The starting design is an antibody Fv directed at a DUF493 domain-containing protein from Gammaproteobacteria.

Target sequence: MNSKTPPDQTCSQDGFDLIDYPCDFAFKALCRVDKSAAESASEVMRQLVLAHVPESSLIETHVNQSRTGKFESVTLTVHLTAREELEAIYRSVSASPLVVMTL

Starting design: VH: QVQLVQSGAEVKKPGASVKVSCKASGYTFILDRIHWVRQAPGQGLEWMGWILILIGDTNFAQIFQGRVTLTRDTSISTAYMDLNRLKSDDTAVYYCARVAYQRSELSISGMDVWGAGTTVTVSS VL: DIQMTQSPSSLSASVGDRVTITCQASQDVIKFLNWYQQQPGKAPKLLIYDASKLHTGVPSRFSGSGSGTDFTFTISSLQPEDIGTYYCQQALGTYTFGGGTKLEIK

The predicted pose of the binder on its target:
Amino acid sequence: MNSKTPPDQTCSQDGFDLIDYPCDFAFKALCRVDKSAAESASEVMRQLVLAHVPESSLIETHVNQSRTGKFESVTLTVHLTAREELEAIYRSVSASPLVVMTL
Amino acid sequence: QVQLVQSGAEVKKPGASVKVSCKASGYTFILDRIHWVRQAPGQGLEWMGWILILIGDTNFAQIFQGRVTLTRDTSISTAYMDLNRLKSDDTAVYYCARVAYQRSELSISGMDVWGAGTTVTVSS
Amino acid sequence: DIQMTQSPSSLSASVGDRVTITCQASQDVIKFLNWYQQQPGKAPKLLIYDASKLHTGVPSRFSGSGSGTDFTFTISSLQPEDIGTYYCQQALGTYTFGGGTKLEIK
């Protein structure tokens, strides 16, 4: 038995309700840029994710800015253990006023 | 092969409501969105809204806000569009369409799978 | 909601012609713009997404370009089967269609 290797480092994209847990999932959100805000979109998105999973489950954060700087995508790679975590994160991220849409 | 099968044609009177179903078969990923698009006779395409299958989250075109309700039943892979307070100019073909979840890169897919459409006729 | 202005509303061209259709968004939509073809009596068919990416199975004579607010769709050499109405669509949160371009063969 290989207890050191997760069963699946990325979630399956096949079929309805066919995501195998645990997995590493990339949450992507297209966000508005507000240079006057106290916190960046990535800081806000990290806080929303960490409300549902431990810090050790948040593996990576990437930000890509649009050419005009008006928008940025925030990608958060999260180790998920159950569908409930996926749903909770999507609800929190989708509800944020910074988020134009999840990707 | 993903297919979207829509419910049959409806004839309604002004003031009534209509509920159109859209059953997905084949692979429909929990993170896909189902969109609703209508087309009045001789007219262009009009986007109504989308529903995210995973959590039932929705977004609507402003002109439909308050009149359209989008729901889904994941146990039978079916999305629904309810339009209330029907008027004669709501006569149209109503399509459902799938926008697939994009796993990698900054990308937003298009409507790559469409239902055949449901004709809704509103007449007195 | 973001408004999409599509031009021309109709055009007539000969087989082999280069055809160009434009769309203008009322706000910056980055590259999130799709193009569809609809033949009479049929559901629309996706041709291009992300402004320039060809959907699987779509012939290479179809192409798209642009970003921000101004977008162009091109058929490099018109074929008889390309008859129909073409629609652009922005996909930034909402999914507004342009008014369509009816393409006829002379």
């Amino acid at each position: 038995m290989n207890s050191k290797t997760p069963p699946d480092q990325t979630c399956s994209q096949d079929g309805f309700d066919l995501i195998d847990y645990p997995c590493d999932f990339a949450f992507k959100a297209l966000c508005r840029v507000d240079k006057s805000a106290a916190e960046s979109a990535s800081e806000v998105m990290r806080q929303l994710v960490l409300a549902h999973v431990p810090e050790s489950s948040l593996i990576e954060t990437h930000v890509n800015q649009s050419r005009t700087g008006k928008f940025e995508s925030v990608t958060l790679t999260v180790h998920l253990t159950a569908r409930e975590e996926l749903e909770a994160i999507y609800r929190s991220v989708s509800a944020s006023p910074l988020v134009v849409m999840t990707l | 092969q993903v297919q979207l099968v829509q419910s049959g044609a409806e004839v309604k009177k002004p003031g009534a409501s209509v509920k159109v179903s859209c059953k997905a078969s084949g692979y429909t990923f929990i993170l896909d969105r189902i969109h609703w698009v209508r087309q009045a006779p001789g007219q262009g395409l009009e986007w109504m809204g989308w529903i995210l299958i995973l959590i039932g989250d929705t977004n609507f075109a402003q002109i439909f806000q308050g009149r359209v309700t989008l729901t889904r039943d994941t146990s039978i892979s079916t999305a629904y569009m309810d339009l209330n307070r029907l008027k004669s100019d709501d006569t149209a073909v109503y399509y459902c369409a799938r926008v697939a979840y994009q796993r990698s890169e900054l990308s937003i897919s298009g409507m790559d799978v469409w239902g055949a459409g449901t004709t809704v006729t509103v007449s007195s | 909601d973001i408004q999409m202005t599509q031009s021309p509303s109709s055009l007539s061209a000969s087989v082999g012609d280069r055809v160009t259709i434009t769309c203008q968004a009322s706000q910056d939509v980055i590259k999130f713009l799709n193009w569809y073809q609809q033949q009479p009596g049929k559901a629309p068919k996706l041709l291009i997404y992300d402004a320039s990416k060809l959907h699987t199975g779509v012939p290479s004579r179809f192409s798209g370009s642009g970003s921000g607010t101004d977008f162009t769709f091109t058929i490099s050499s018109l074929q008889p089967e390309d008859i129909g109405t073409y629609y652009c669509q922005q996909a930034l949160g909402t999914y507004t269609f342009g008014g369509g371009t009816k393409l006829e063969i002379k």

All structures and outcomes here are computed, and none is measured in a laboratory. Numbering runs sequentially along each chain. Binder residues are marked HC (heavy chain) or LC (light chain), and unmarked residues belong to the target.

HC Leu54 and HC Ile55, in CDR-H2, rest against a target helix around Glu87 and Tyr90. CDR-H1 meets the loop around Phe16, while CDR-H3 lies over the strands, hydrogen-bonding to Lys28. The light chain covers Leu30, Phe71 and Val100.

## Mutant 1: HC 106

How does changing HC leucine 106 to phenylalanine alter recognition of the target?

Result: Predicted recognition improves. In CDR-H3, leucine packs against Ser73, whereas phenylalanine also reaches Asn64 and Ser66. The broad ring may cover this surface more fully. The edit is carried forward.

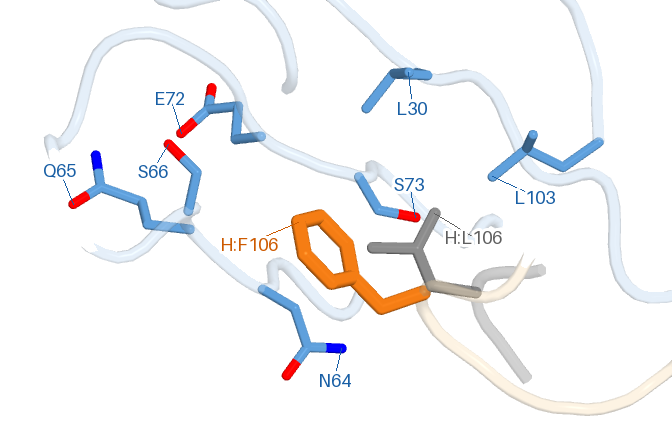
HC leucine 106 to phenylalanine near Asn64, Ser66 and Ser73, with the old side chain gray, the new one orange and target residues blue. These views use one predicted model apiece and draw its polar contacts as dashes; the discussion ignores those that don't recur across predictions.

## Mutant 2: HC 52

Would passing over HC leucine 52 to phenylalanine mean missing a better binder?

Result: Yes, it is predicted to bind better. This CDR-H2 leucine only grazes Tyr90 and Thr102. Phenylalanine settles against Tyr90, probably benefiting from contact between two aromatic rings. The edit joins the best design so far.

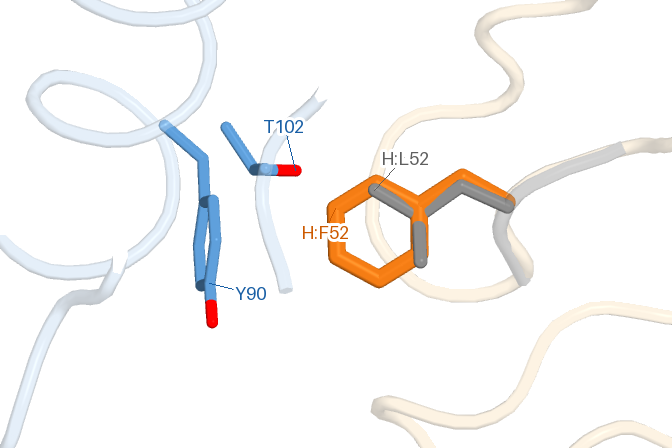
HC leucine 52 to phenylalanine, with Tyr90 and Thr102.

## Mutant 3: HC 52

If HC phenylalanine 52 to tyrosine is the only difference from the best design so far, does binding stay the same?

Result: No, predicted binding decreases. The ring still meets Tyr90, and HC Asp57 gains a hydrogen bond to that residue. However, HC Leu54 loses Glu87 and Tyr90, and HC Ile55 loses Arg91. Accommodating the hydroxyl may loosen the loop's hold on the helix. Phenylalanine stays.

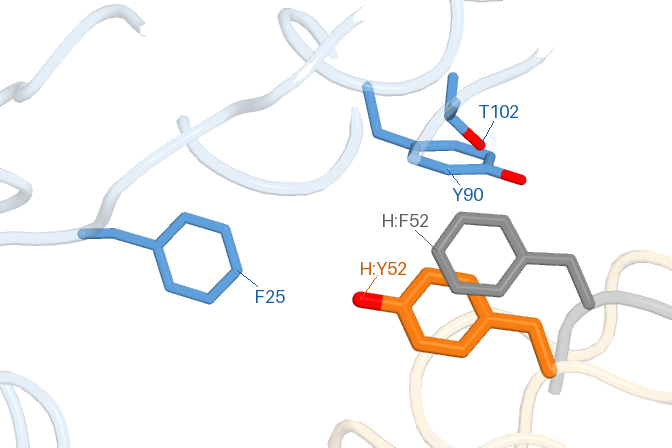
HC phenylalanine 52 to tyrosine, with Phe25, Tyr90 and Thr102.

## Mutant 4: LC 95

What does LC tyrosine 95 to alanine do to recognition?

Result: Modelled recognition is about the same. The CDR-L3 tyrosine lies against Met101, while alanine makes no lasting contact, so this packing appears dispensable. The edit is not kept.

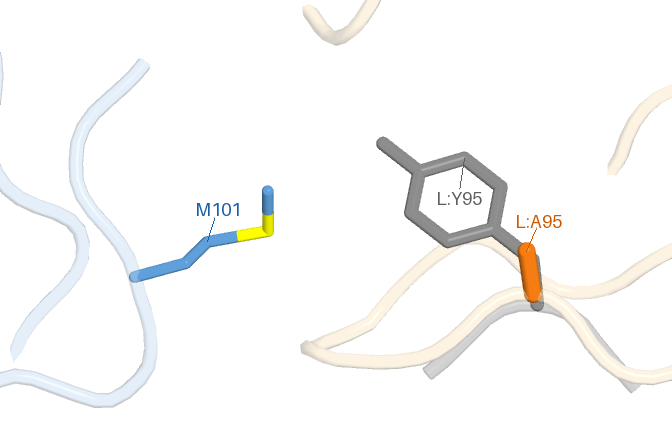
LC tyrosine 95 to alanine, with Met101.

## Mutant 5: HC 106

Would leaving out HC phenylalanine 106 to glutamate cost us a better binder?

Result: No, the mutant is expected to bind about as well. Glutamate gives up the ring's contacts with Asn64, Ser66 and Ser73 and finds no stable replacement. Elsewhere, LC Phe32 picks up Met101 and Leu103, which may compensate. Phenylalanine remains.

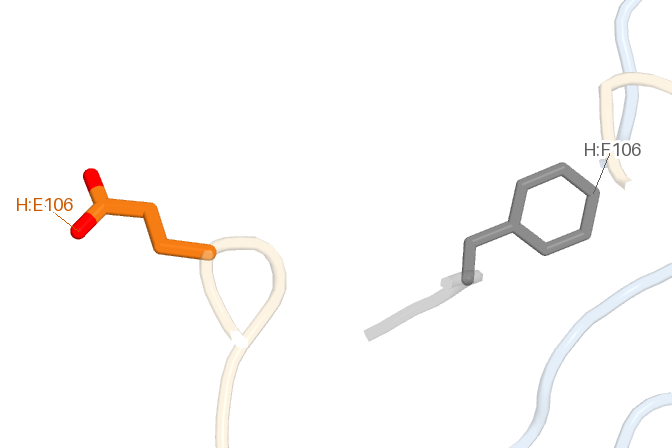
HC phenylalanine 106 to glutamate, with the old binder overlaid on the new pose and no target residue near enough to draw.

## Mutant 6: HC 101

With HC tyrosine 101 to tryptophan as the only edit, does binding hold steady?

Result: Yes, predicted binding is roughly level. The CDR-H3 tyrosine packs against Phe25 and hydrogen-bonds to the Ala26 backbone. Tryptophan keeps Phe25 and adds Gln13 and Lys28 but loses that bond, perhaps an even trade. Tyrosine stays.

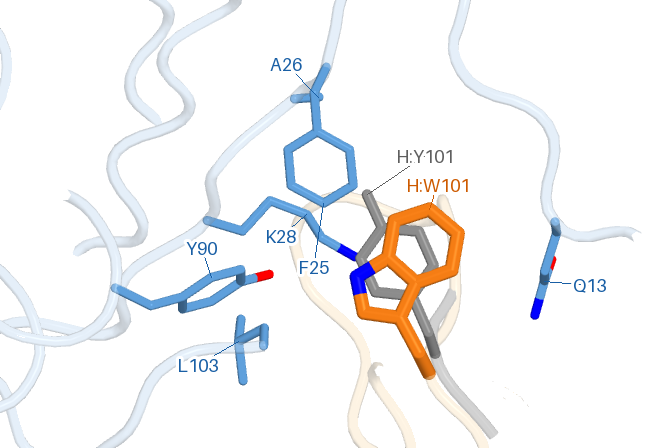
HC tyrosine 101 to tryptophan, with Gln13, Phe25, Ala26 and Lys28.

## Mutant 7: HC 103

How does HC arginine 103 to aspartate affect recognition?

Result: Predicted recognition is essentially unchanged. Arginine extends from CDR-H3 to Thr10 and Gln13 and hydrogen-bonds to the Cys11 backbone. The shorter, oppositely charged aspartate merely brushes Lys28, suggesting that those loop contacts contribute little. The edit is set aside.

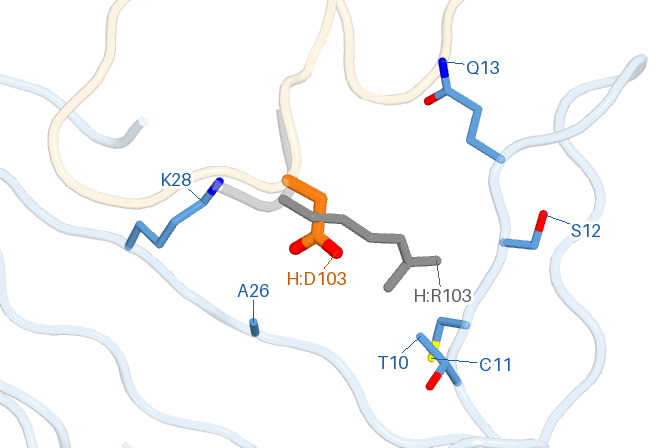
HC arginine 103 to aspartate, with Thr10, Cys11, Gln13 and Lys28.

## Mutant 8: HC 55

Would skipping HC isoleucine 55 to arginine mean overlooking a better binder?

Result: No, predicted binding falls sharply. Isoleucine lies against Glu87, Tyr90 and Arg91. With arginine, the binder shifts, the new side chain meets Phe16 and Tyr90, and HC Leu54 loses Leu86 and Glu87. A long, charged side chain seems a poor substitute for compact nonpolar packing on this helix. Isoleucine stays.

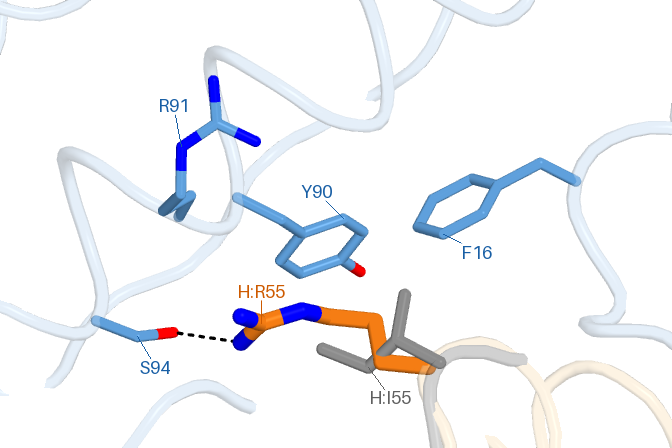
HC isoleucine 55 to arginine, with Phe16, Tyr90, Arg91 and Ser94, and the old binder overlaid on the new pose.

## Mutant 9: HC 28

If the sole edit is HC threonine 28 to glutamine, is binding the same?

Result: No, computed binding increases. In CDR-H1, threonine's backbone hydrogen-bonds to that of Gly15, whereas glutamine packs against Leu18. Across the interface, LC Phe32 and LC Leu92 both gain Met101. The benefit may come from the longer side chain's reach, from these distant adjustments, or from both. The edit is carried forward.

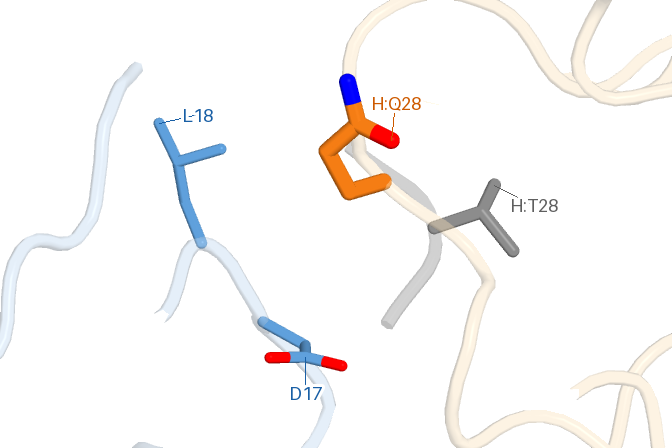
HC threonine 28 to glutamine, with Asp17 and Leu18, and the old binder overlaid on the new pose.

## Mutant 10: HC 108

How does recognition respond to HC isoleucine 108 to proline?

Result: Modelled recognition hardly changes. This CDR-H3 isoleucine touches Met101 and Leu103. Proline keeps only Leu103, and LC Leu92 also loses Met101. As with LC Tyr95, individual contacts to this methionine look expendable. Isoleucine remains.

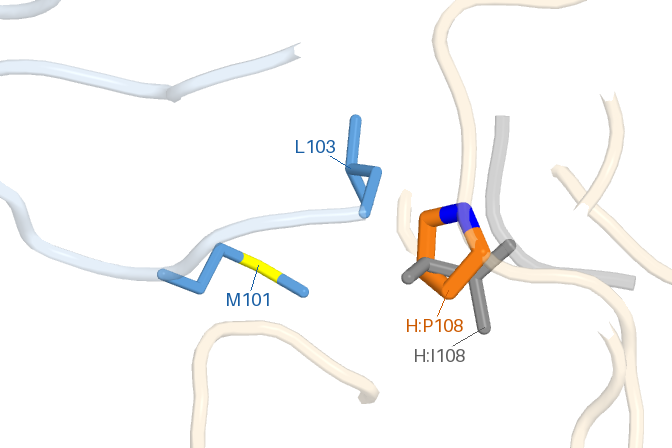
HC isoleucine 108 to proline, with Met101 and Leu103.

## Mutant 11: LC 28

Would dropping LC aspartate 28 to isoleucine from the panel lose us a better binder?

Result: No, it is predicted to bind far worse. The CDR-L1 aspartate only skims Thr68 and Phe71, and isoleucine has no persistent contact, so the local contacts do not explain the drop. Farther away, hydrogen bonds from HC Arg33 to the Thr102 backbone and from HC Arg103 to the Asp24 backbone disappear, hinting at an indirect effect. Aspartate stays.

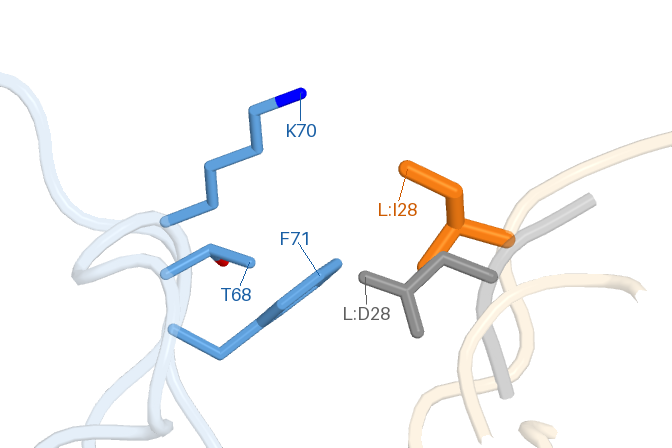
LC aspartate 28 to isoleucine, with Thr68, Lys70 and Phe71.

## Mutant 12: HC 106

Does binding stay the same if the best design so far takes HC phenylalanine 106 to leucine?

Result: No, predicted binding decreases. In the best design so far, the ring now sits among Lys28, Ala29, Leu30, Ser73 and Leu103. Leucine reaches just Asn64 and Ser73, and HC Arg103 loses Asp24 and Ala26. The ring may help seat CDR-H3 on the strands, though glutamate's earlier tolerance argues against a strict need for it. Phenylalanine is retained.

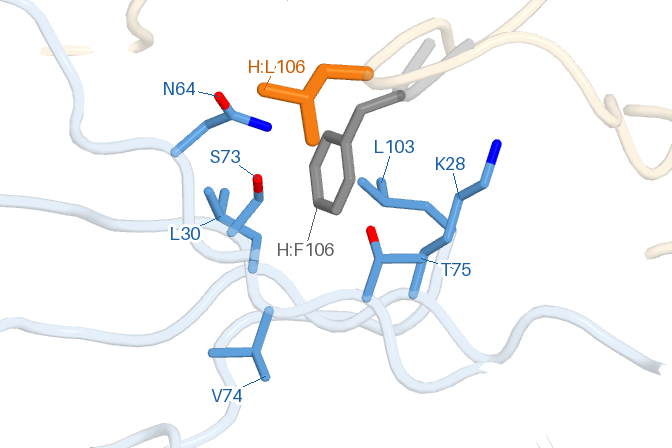
HC phenylalanine 106 to leucine, with Lys28, Leu30, Asn64, Ser73 and Leu103.

## Mutant 13: HC 54

How does HC leucine 54 to tyrosine change recognition?

Result: Predicted recognition worsens greatly. Leucine fits against Leu86, Glu87 and Tyr90. Tyrosine keeps Leu86 but turns to Ile19, Tyr21 and Arg83, hydrogen-bonding to the last two. The binder moves, HC Ile55 loses Arg91, and HC Arg72 comes close to the similarly charged Arg83. The ring is probably too bulky for leucine's place, and the edit is discarded.

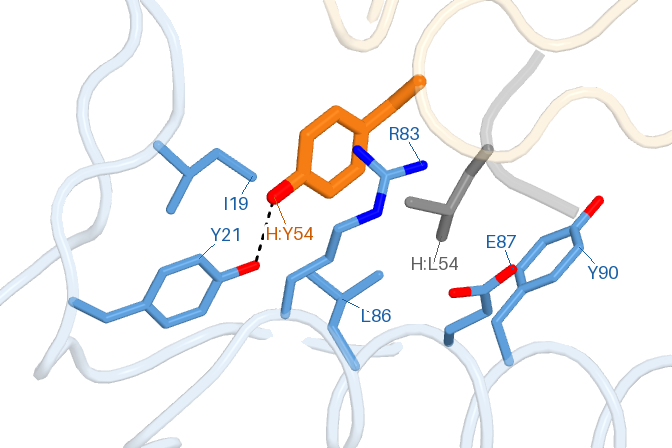
HC leucine 54 to tyrosine, with Ile19, Tyr21, Arg83, Leu86, Glu87 and Tyr90.

## Mutant 14: HC 55

Would omitting HC isoleucine 55 to glutamate mean missing a better binder?

Result: No, expected binding is far worse. Isoleucine packs along Glu87, Tyr90 and Arg91, but the mutant cannot be placed reliably on the target, so its contacts are unknown. Both charges fare badly here, suggesting that the site favors nonpolar packing despite its charged neighbors. Isoleucine stays.

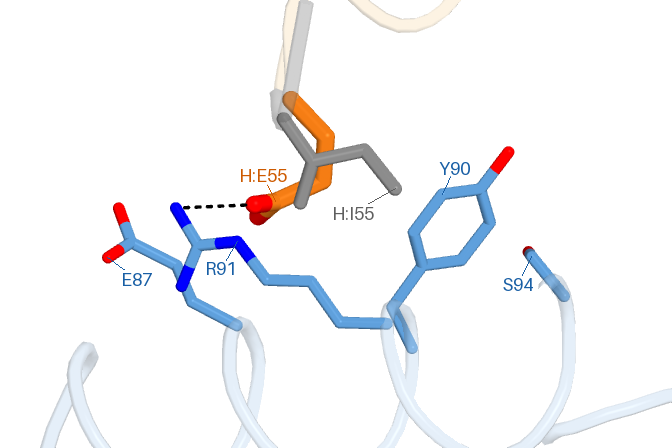
HC isoleucine 55 to glutamate, with Glu87, Tyr90, Arg91 and Ser94.

## Mutant 15: HC 106

If HC phenylalanine 106 to tyrosine is the only difference, is binding unchanged?

Result: No, modelled binding declines. Tyrosine keeps Ser73 and touches Ser66 but leaves Lys28, Ala29, Leu30 and Leu103. HC Arg103 again loses Asp24 and Ala26. The hydroxyl may suit the partly nonpolar site poorly, so a ring alone seems insufficient. Phenylalanine remains.

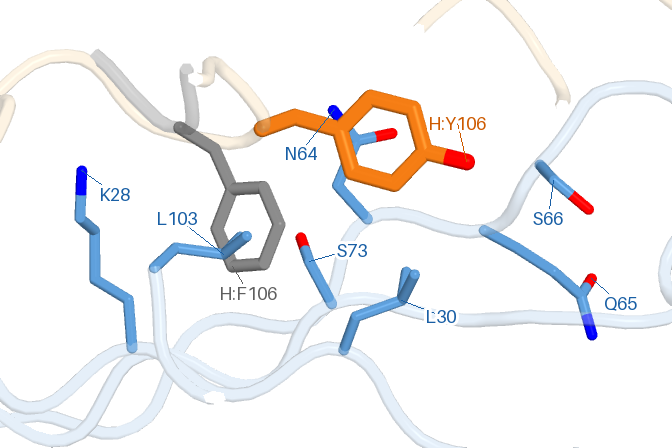
HC phenylalanine 106 to tyrosine, with Lys28, Leu30, Ser66, Ser73 and Leu103.

## Mutant 16: LC 92

What does LC leucine 92 to phenylalanine do to recognition?

Result: Predicted recognition is about the same. The CDR-L3 leucine contacts Val100 and Met101, while phenylalanine contacts Leu30, Phe71 and Val100. This hydrophobic patch appears to accept either shape. The edit is not kept.

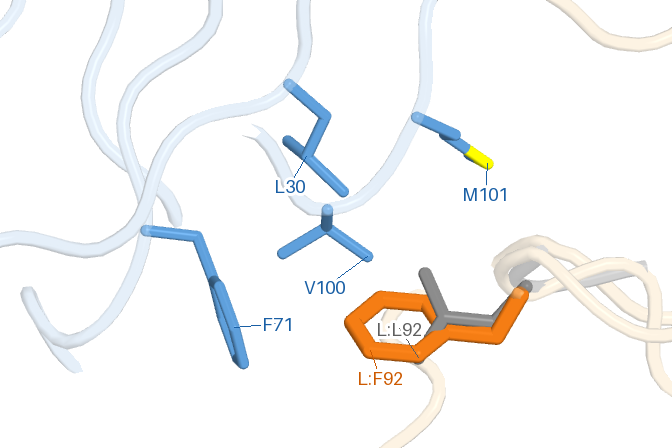
LC leucine 92 to phenylalanine, with Leu30, Phe71, Val100 and Met101.

## What the target wants

The best design overall is mutant 9, which combines HC leucine 106 to phenylalanine, HC leucine 52 to phenylalanine and HC threonine 28 to glutamine. It is predicted to bind far better than the starting design, with a confidently modelled interface.

Final design: VH: QVQLVQSGAEVKKPGASVKVSCKASGYQFILDRIHWVRQAPGQGLEWMGWIFILIGDTNFAQIFQGRVTLTRDTSISTAYMDLNRLKSDDTAVYYCARVAYQRSEFSISGMDVWGAGTTVTVSS VL: DIQMTQSPSSLSASVGDRVTITCQASQDVIKFLNWYQQQPGKAPKLLIYDASKLHTGVPSRFSGSGSGTDFTFTISSLQPEDIGTYYCQQALGTYTFGGGTKLEIK

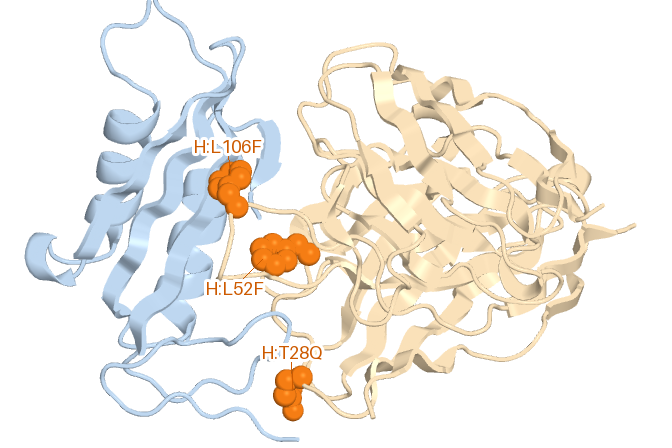
The final complex, with the target pale blue, the binder pale orange and side chains that differ from the start as orange spheres.

The predictions favor nonpolar packing on the helix from Leu86 to Arg91, with phenylalanine at HC 52, leucine at HC 54 and isoleucine at HC 55. On the strands, they favor phenylalanine at HC 106 over leucine or tyrosine, although glutamate is level with it in an earlier design. They also prefer glutamine to threonine at HC 28, beside Leu18.

The final model retains hydrogen bonds from HC Arg33 to Thr102 and from the CDR-H3 backbone to Lys28, though no mutant tests these in isolation. HC 101, HC 103, HC 108, LC 92 and LC 95 each tolerate the one substitution tried.

The predictions argue against either charge at HC 55, tyrosine at HC 52, HC 54 or HC 106, and isoleucine in place of LC Asp28, even though that aspartate makes little direct contact.